# How a Nanobody Meets a PTS Subunit IIA: Notes on One Interface

## The surface being covered

The target is a bacterial PTS sugar transporter subunit IIA, and the nanobody covers a face of it built mostly from helix, edged by loops and a little strand. PTS proteins pass phosphate along a relay that powers sugar uptake. Nothing here was measured at the bench: the structures and the binding outcomes are all computational predictions.

Target sequence: MTLAEILNEDVIEVALKAKNKEEVLVEMVDLLKKGGKIKDKEEILRVVKSREELMSTAIGNGIAIPHGRSNCIDKVVAAFGKSEEGIEDFSSSDKKPVYLIFLLVVPEDNSGVNVKVLARISRLLKHNYFRELLIKTKTSQEVLSLIKKEEAKHL

Starting binder, the first parent sequence: EVQLQESGGGLVQAGGSLRLSCAASGSISDFDAMGWYRQAPGKQREVVAVIFFFGLTNYVDSVKGRFTISRDNAKNTVYLQMNSLKPEDTAVYYCNVVRGFGPGGEEWGKGTLVTVSS

Residues are numbered sequentially along each chain, not by an antibody scheme. The target's helical stretch from Asn114 to Lys126 offers two kinds of chemistry: small or greasy side chains (Val115, Leu118, Ala119) and positive charges (Lys116, Arg120, Arg123, Lys126). Beside it lie Ile59 in a loop, Arg51 in a helix, and His67 and Arg69 in strands. Each mutant below is compared with the parent sequence of its moment.

## CDR2 across helix, loop and strand

The first mutant had leucine in place of Phe52, in CDR2. Its predicted effect on binding was unfavorable, so the parent sequence stayed. Phe52 had packed against the target's Val115, Leu118 and Ala119; Leu52 kept only the last two, and the binder's Asn58 lost a hydrogen bond to Arg51. Leucine's smaller, non-aromatic side chain probably filled this site less well.

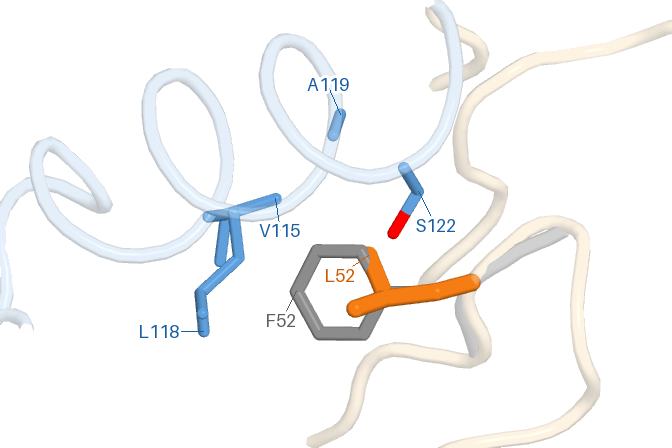
Leucine in place of Phe52, near the target's Val115, Leu118, Ala119 and Ser122; old side chain gray, new one orange, target residues blue. Each close-up shows one of several predicted models, with close polar atoms joined by dashes; the description keeps to bonds found in a majority of the models.

Next came tryptophan in place of Asn58, also in CDR2. This mutant's predicted grip on the target was looser than before, and it was not carried forward. Asn58 had hydrogen-bonded to the target's Arg51 and His67. Trp58 packed on Arg69 and Asn114 instead, so the likely cost was the loss of those polar contacts.

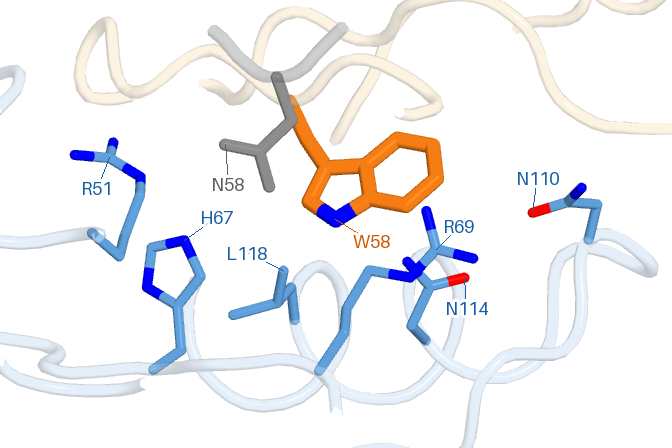
Tryptophan in place of Asn58, with the target's Arg51, His67, Arg69, Asn110, Asn114 and Leu118.

Asparagine in place of Leu56 gave a mutant with a computed verdict of destabilizing for binding, and the parent sequence was kept. Both side chains packed on the target's Ile59, but a polar amide is presumably a poorer partner for isoleucine. The binder also lost two hydrogen bonds, from the backbone of Thr57 to Arg51 and from Asn58 to His67. A new salt bridge from its Asp30 to Lys126 did not make up the difference.

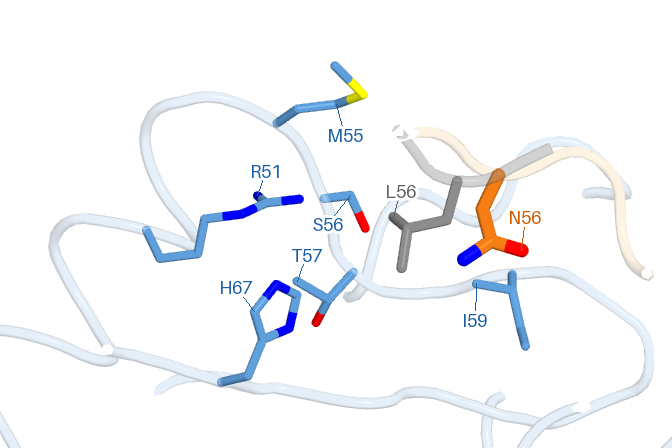
Asparagine in place of Leu56, with the target's Arg51, Met55, Ser56, Thr57, Ile59 and His67.

## Aromatic side chains in CDR2 and CDR3

One double mutant had leucine in place of Phe54 in CDR2 and leucine in place of Phe101 in CDR3. The pair was predicted to weaken affinity for the target, and the parent sequence stood. Phe54 had packed on the target's Ile59, Ser122, Leu125 and Lys126, and Leu54 kept only Ile59. Phe101 had touched Ala119, Arg120 and Arg123, and Leu101 kept only Arg120. Smaller side chains plausibly covered less surface, though the two effects cannot be separated.

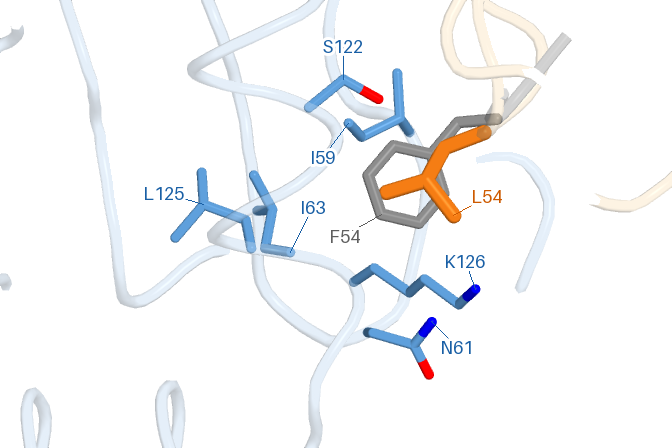
Leucine in place of Phe54, with the target's Ile59, Asn61, Ile63, Ser122, Leu125 and Lys126.

Another double mutant kept leucine in place of Phe101 but put histidine in place of Phe54. It was annotated, by prediction, as strongly affinity-lowering, and it was dropped. Neither new side chain could be placed reliably in the model, so the contacts explain little. Since Leu101 was common to both pairs, the comparison suggests that histidine suited position 54 less well than leucine did, perhaps because it is more polar.

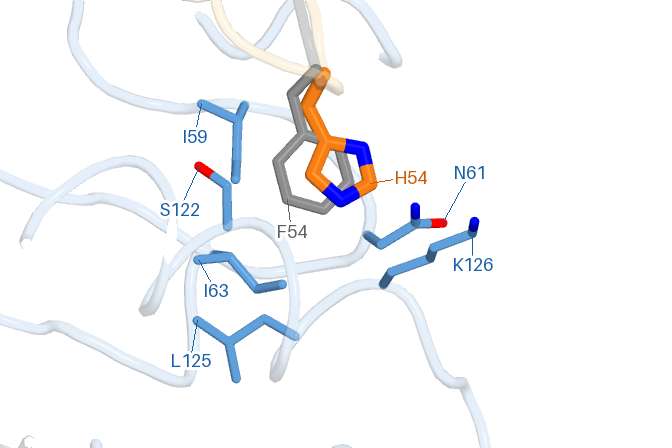
Histidine in place of Phe54, with the target's Ile59, Asn61, Ile63, Ser122, Leu125 and Lys126.

Tyrosine then went in place of both Phe54 and Leu56. The predicted effect on binding was strongly unfavorable, leaving the parent sequence unchanged. Tyr54 held on to Ile59 and Ser122 but not Leu125 or Lys126. Tyr56 left Ile59 and formed hydrogen bonds to Arg51 and His67, while the binder's Thr57 and Asn58 lost their own bonds to those residues. The new polar contacts seem to have replaced existing ones rather than added to them.

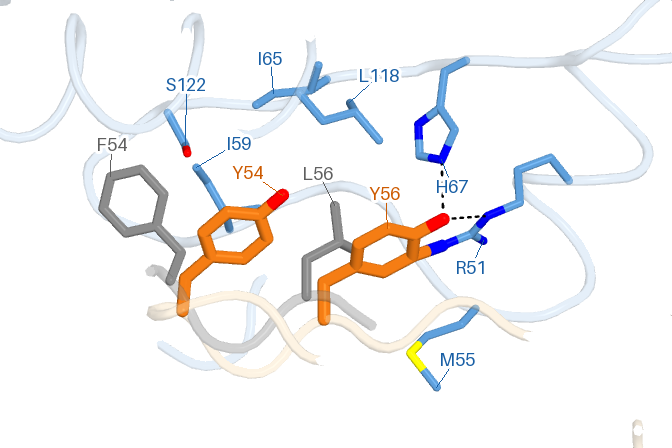
Tyrosine in place of Phe54 and of Leu56, with the target's Arg51, Met55, Ile59, Ile65, His67, Leu118 and Ser122.

Tyrosine in place of Leu56 was also modelled alone. This mutant's predicted grip was much looser than before, and the parent sequence remained. Tyr56 again bonded to Arg51 and His67 and gave up Ile59, while Thr57 lost its backbone bond to Arg51 and Asn58 its bond to His67. The change at 56 was therefore enough for a large predicted loss without any change at 54.

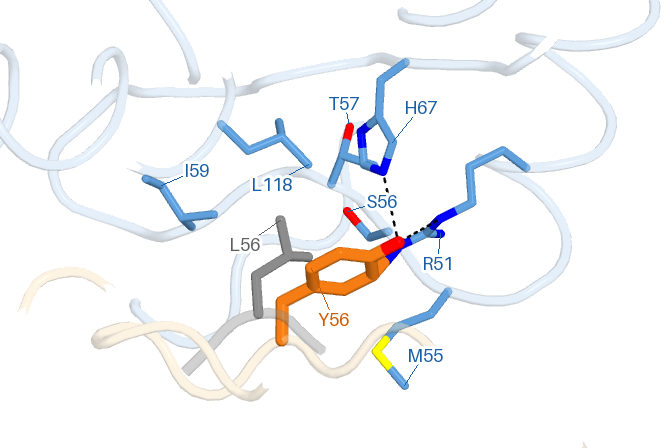
Tyrosine in place of Leu56, with the target's Arg51, Met55, Ser56, Thr57, Ile59, His67 and Leu118.

## A charge in CDR3 and a small residue in CDR1

Valine in place of Glu106, in CDR3, had a computed verdict of strongly destabilizing for binding, and it was not kept. Glu106 had formed a salt bridge with the target's Lys116. Valine carries no charge and cannot replace that bridge, which is the likely reason, although the model did not settle where Val106 sits.

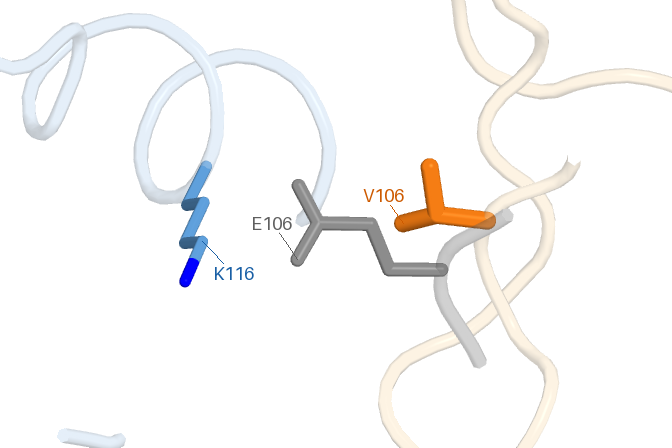
Valine in place of Glu106, near the target's Lys116.

In CDR1, tryptophan took the place of Ala33. The substitution was predicted to weaken affinity for the target greatly, and the parent sequence was retained. Ala33 had made only light contact with Val115 and Ala119. Trp33 had no dependable position in the model; its much greater bulk may simply not fit there.

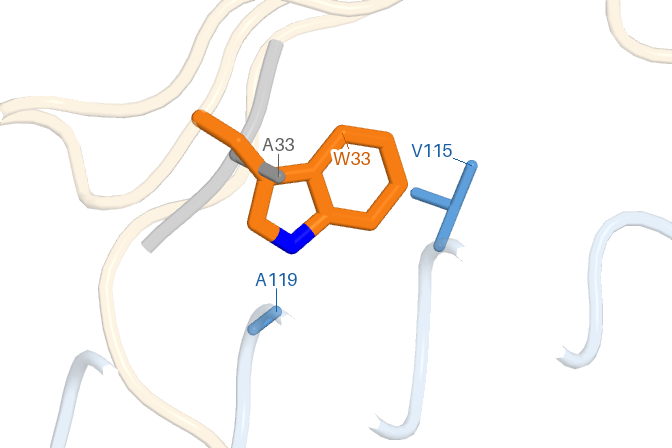
Tryptophan in place of Ala33, with the target's Val115 and Ala119.

## Three loops around the helix

The next mutant had alanine in place of Val50 and asparagine in place of Phe52, both in CDR2. It was annotated, by prediction, as affinity-enhancing, and it became the new parent sequence. Ala50 still packed on Val115, while Asn52 exchanged Phe52's packing for a hydrogen bond to Ser122. Two hydrogen bonds elsewhere were lost, from Asn58 to Arg51 and from the backbone of Arg99 to Arg123. The contacts do not clearly explain the gain, and it belongs to the pair.

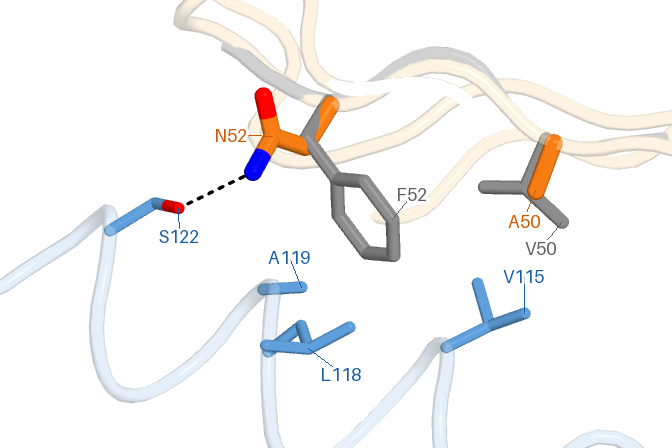
Alanine in place of Val50 and asparagine in place of Phe52, with the target's Val115, Leu118, Ala119 and Ser122.

Methionine in place of Phe101, in CDR3, was predicted to have a null effect on binding, so the parent sequence stayed. Phe101 now packed on Arg120, Arg123, Leu124, Glu151, His154 and Leu155, and Met101 kept all of these but Leu124 and Glu151. Methionine is also large and hydrophobic, which may be why it served about as well.

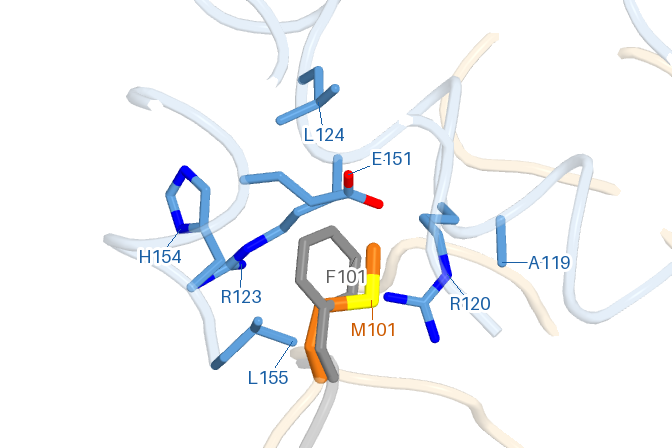
Methionine in place of Phe101, with the target's Ala119, Arg120, Arg123, Leu124, Glu151, His154 and Leu155.

Tryptophan in place of Asp32, in CDR1, gave a mutant whose predicted grip was much looser than before; it was set aside. Asp32 had formed salt bridges with Arg123 and Lys126. Trp32 has no negative charge to offer them, and the whole binder settled in a different pose, with Trp32 against Ile59, Ile65, Leu118 and Ser122.

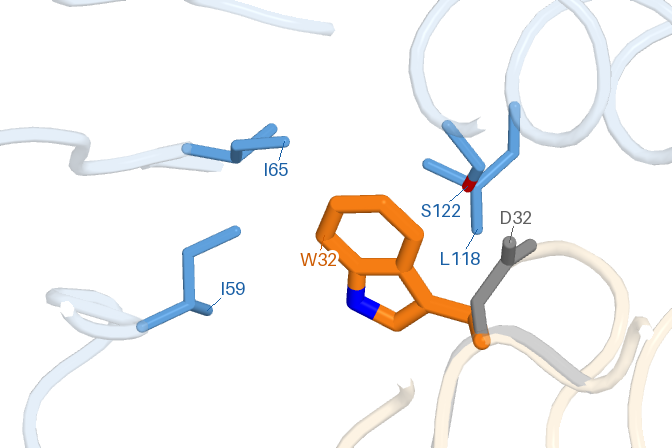
Tryptophan in place of Asp32, the old binder laid onto the new pose, with the target's Ile59, Ile65, Leu118 and Ser122.

Leucine in place of Asn52 had a computed verdict of neutral for binding, and the parent sequence was kept. Leu52 gave up the hydrogen bond to Ser122 and packed on Leu118 and Ala119. One kind of contact apparently stood in for the other. Leucine had looked worse than phenylalanine here when Val50 was present, so the neighbor at 50 may matter.

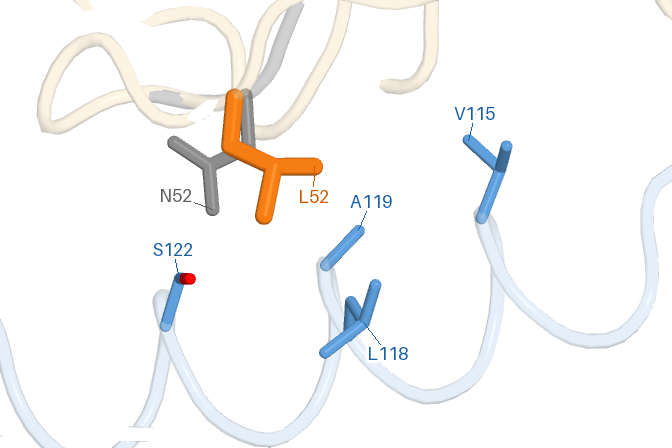
Leucine in place of Asn52, with the target's Val115, Leu118, Ala119 and Ser122.

## The rim of the interface

A double mutant had leucine in place of Phe53 in CDR2 and tyrosine in place of Arg99 in CDR3. It was predicted to leave affinity for the target about as it was, and the parent sequence stayed. Leu53 moved from Lys126 to Ser122, and residue 99 made only slight contact with Arg123 either way. Asp30 gained a salt bridge with Lys126 as Asp32 lost one, a near-even exchange.

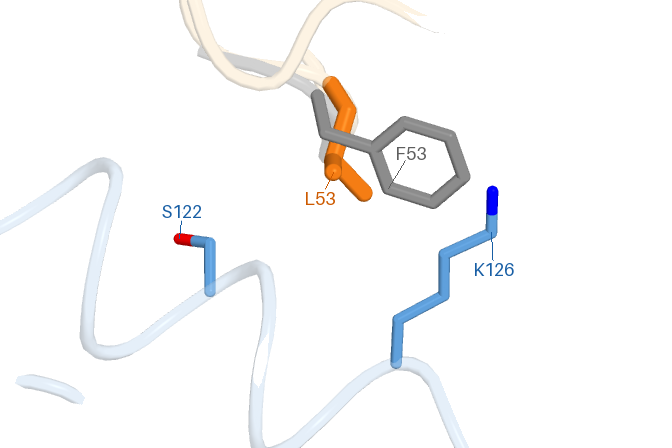
Leucine in place of Phe53, with the target's Ser122 and Lys126.

Another pair put tryptophan in place of Thr57 in CDR2 and tyrosine in place of Gly102 in CDR3. It was annotated, by prediction, as affinity-preserving, and it was not adopted. Residue 57 kept its backbone hydrogen bond to Arg51, and Trp57 added packing on Arg51, Leu54 and Met55. Tyr102, like Gly102, only grazed His154. The contacts do not show why the added packing brought no predicted gain.

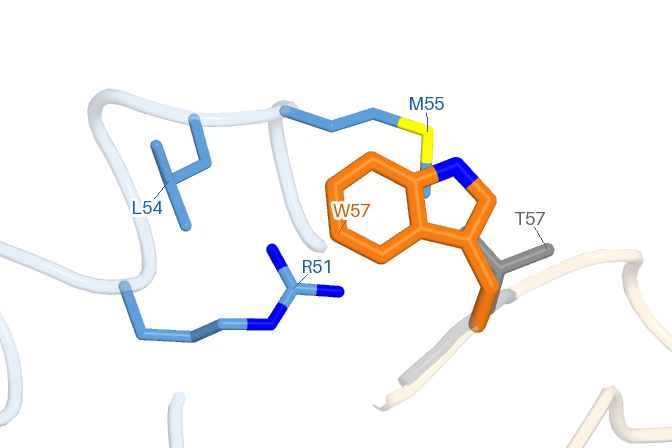
Tryptophan in place of Thr57, with the target's Arg51, Leu54 and Met55.

## Back across the helix and strand

Histidine in place of Asn52 had a predicted effect on binding that was favorable, and this mutant became the parent sequence. Asn52's hydrogen bond to Ser122 gave way to one from His52 to the backbone of Val115, along with packing on Val115, Leu118 and Ala119. Histidine is both polar and aromatic, so it could plausibly supply both kinds of contact at once.

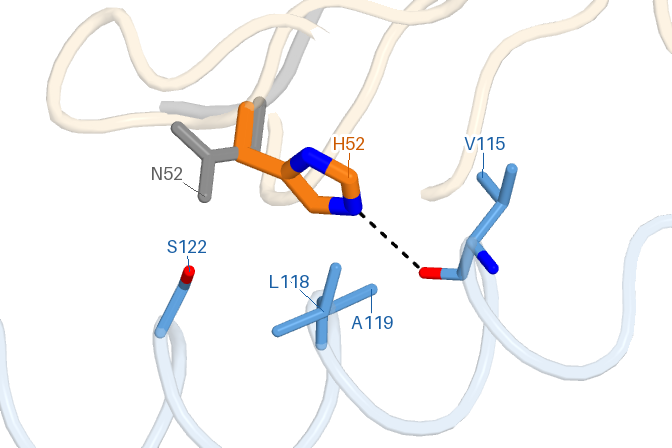
Histidine in place of Asn52, with the target's Val115, Leu118, Ala119 and Ser122.

Glycine in place of Leu56 was combined with methionine in place of Asn58. The double mutant's predicted grip was much looser than before, and the parent sequence held. Leu56 had packed on Thr57, Ile59, His67 and Leu118, and Gly56, with no side chain, kept no steady contact. Met58 packed on Val115 but lost Asn58's hydrogen bonds to Arg51 and His67. The pair does not show which loss weighed more.

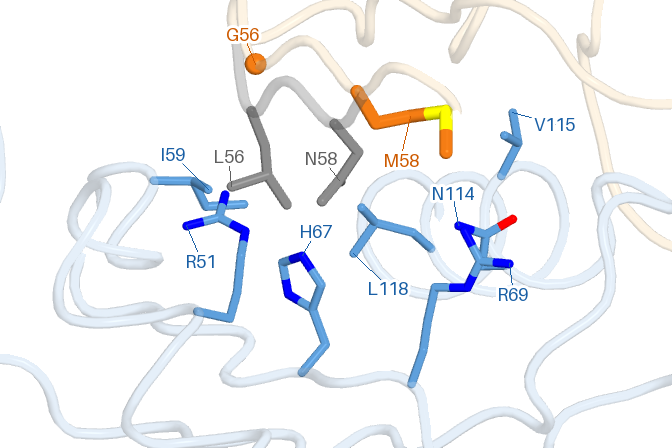
Glycine in place of Leu56 and methionine in place of Asn58, with the target's Arg51, Ile59, His67, Arg69, Asn114, Val115 and Leu118.

Serine in place of Asp32 had a computed verdict of destabilizing for binding, and it was not carried forward. Ser32 still packed on Ala119, but the salt bridges with Arg123 and Lys126 were gone. Serine is polar but uncharged, which probably accounts for the loss.

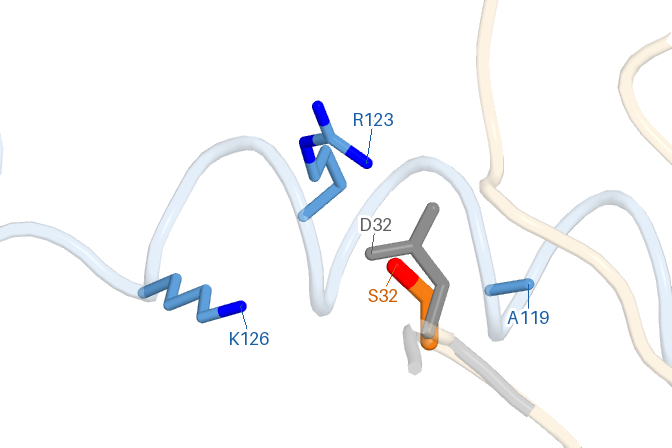
Serine in place of Asp32, with the target's Ala119, Arg123 and Lys126.

The overall best was therefore the parent sequence with Ala50 and His52, predicted to bind far better than the starting binder.

Best design: EVQLQESGGGLVQAGGSLRLSCAASGSISDFDAMGWYRQAPGKQREVVAAIHFFGLTNYVDSVKGRFTISRDNAKNTVYLQMNSLKPEDTAVYYCNVVRGFGPGGEEWGKGTLVTVSS

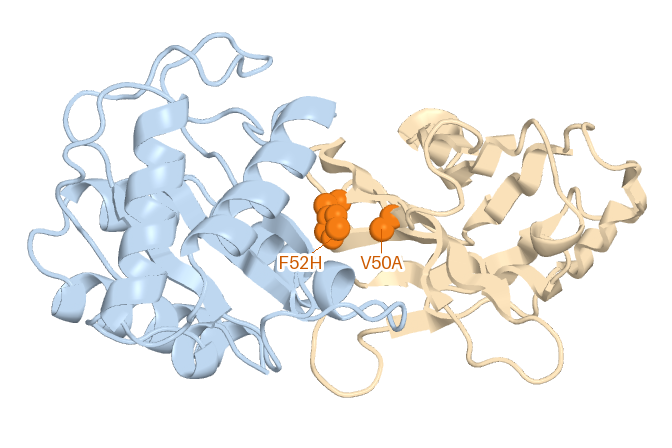
The whole complex, target pale blue and binder pale orange, with the side chains that differ from the start as orange spheres.

## What this target wants from a binder

The predictions favor negative charge facing the target's basic helix. Asp32 answered Arg123 and Lys126, and Glu106 answered Lys116; every uncharged replacement tried at either position was predicted to be worse.

In CDR2, they favor leucine at 56, against Ile59, and asparagine at 58, bonded to Arg51 and His67. Polar or bulkier replacements at 56 fared worse, as did tryptophan at 58. Glycine at 56 and methionine at 58 were tried only together. Phenylalanine at 54 looks valuable, but it was never changed alone.

Position 52 depends on its surroundings. Histidine was the best choice beside Ala50, where asparagine and leucine were about equal. Alanine at 50 was never tested by itself, so its share of the gain is open.

Position 101 accepted methionine in place of phenylalanine, which suggests a need for a large hydrophobic side chain rather than an aromatic ring. The paired changes at 53 and 99, and at 57 and 102, made little predicted difference. What to avoid is tryptophan at 33, where alanine sits close to the helix, and any new contact that costs the hydrogen bonds to Arg51 and His67.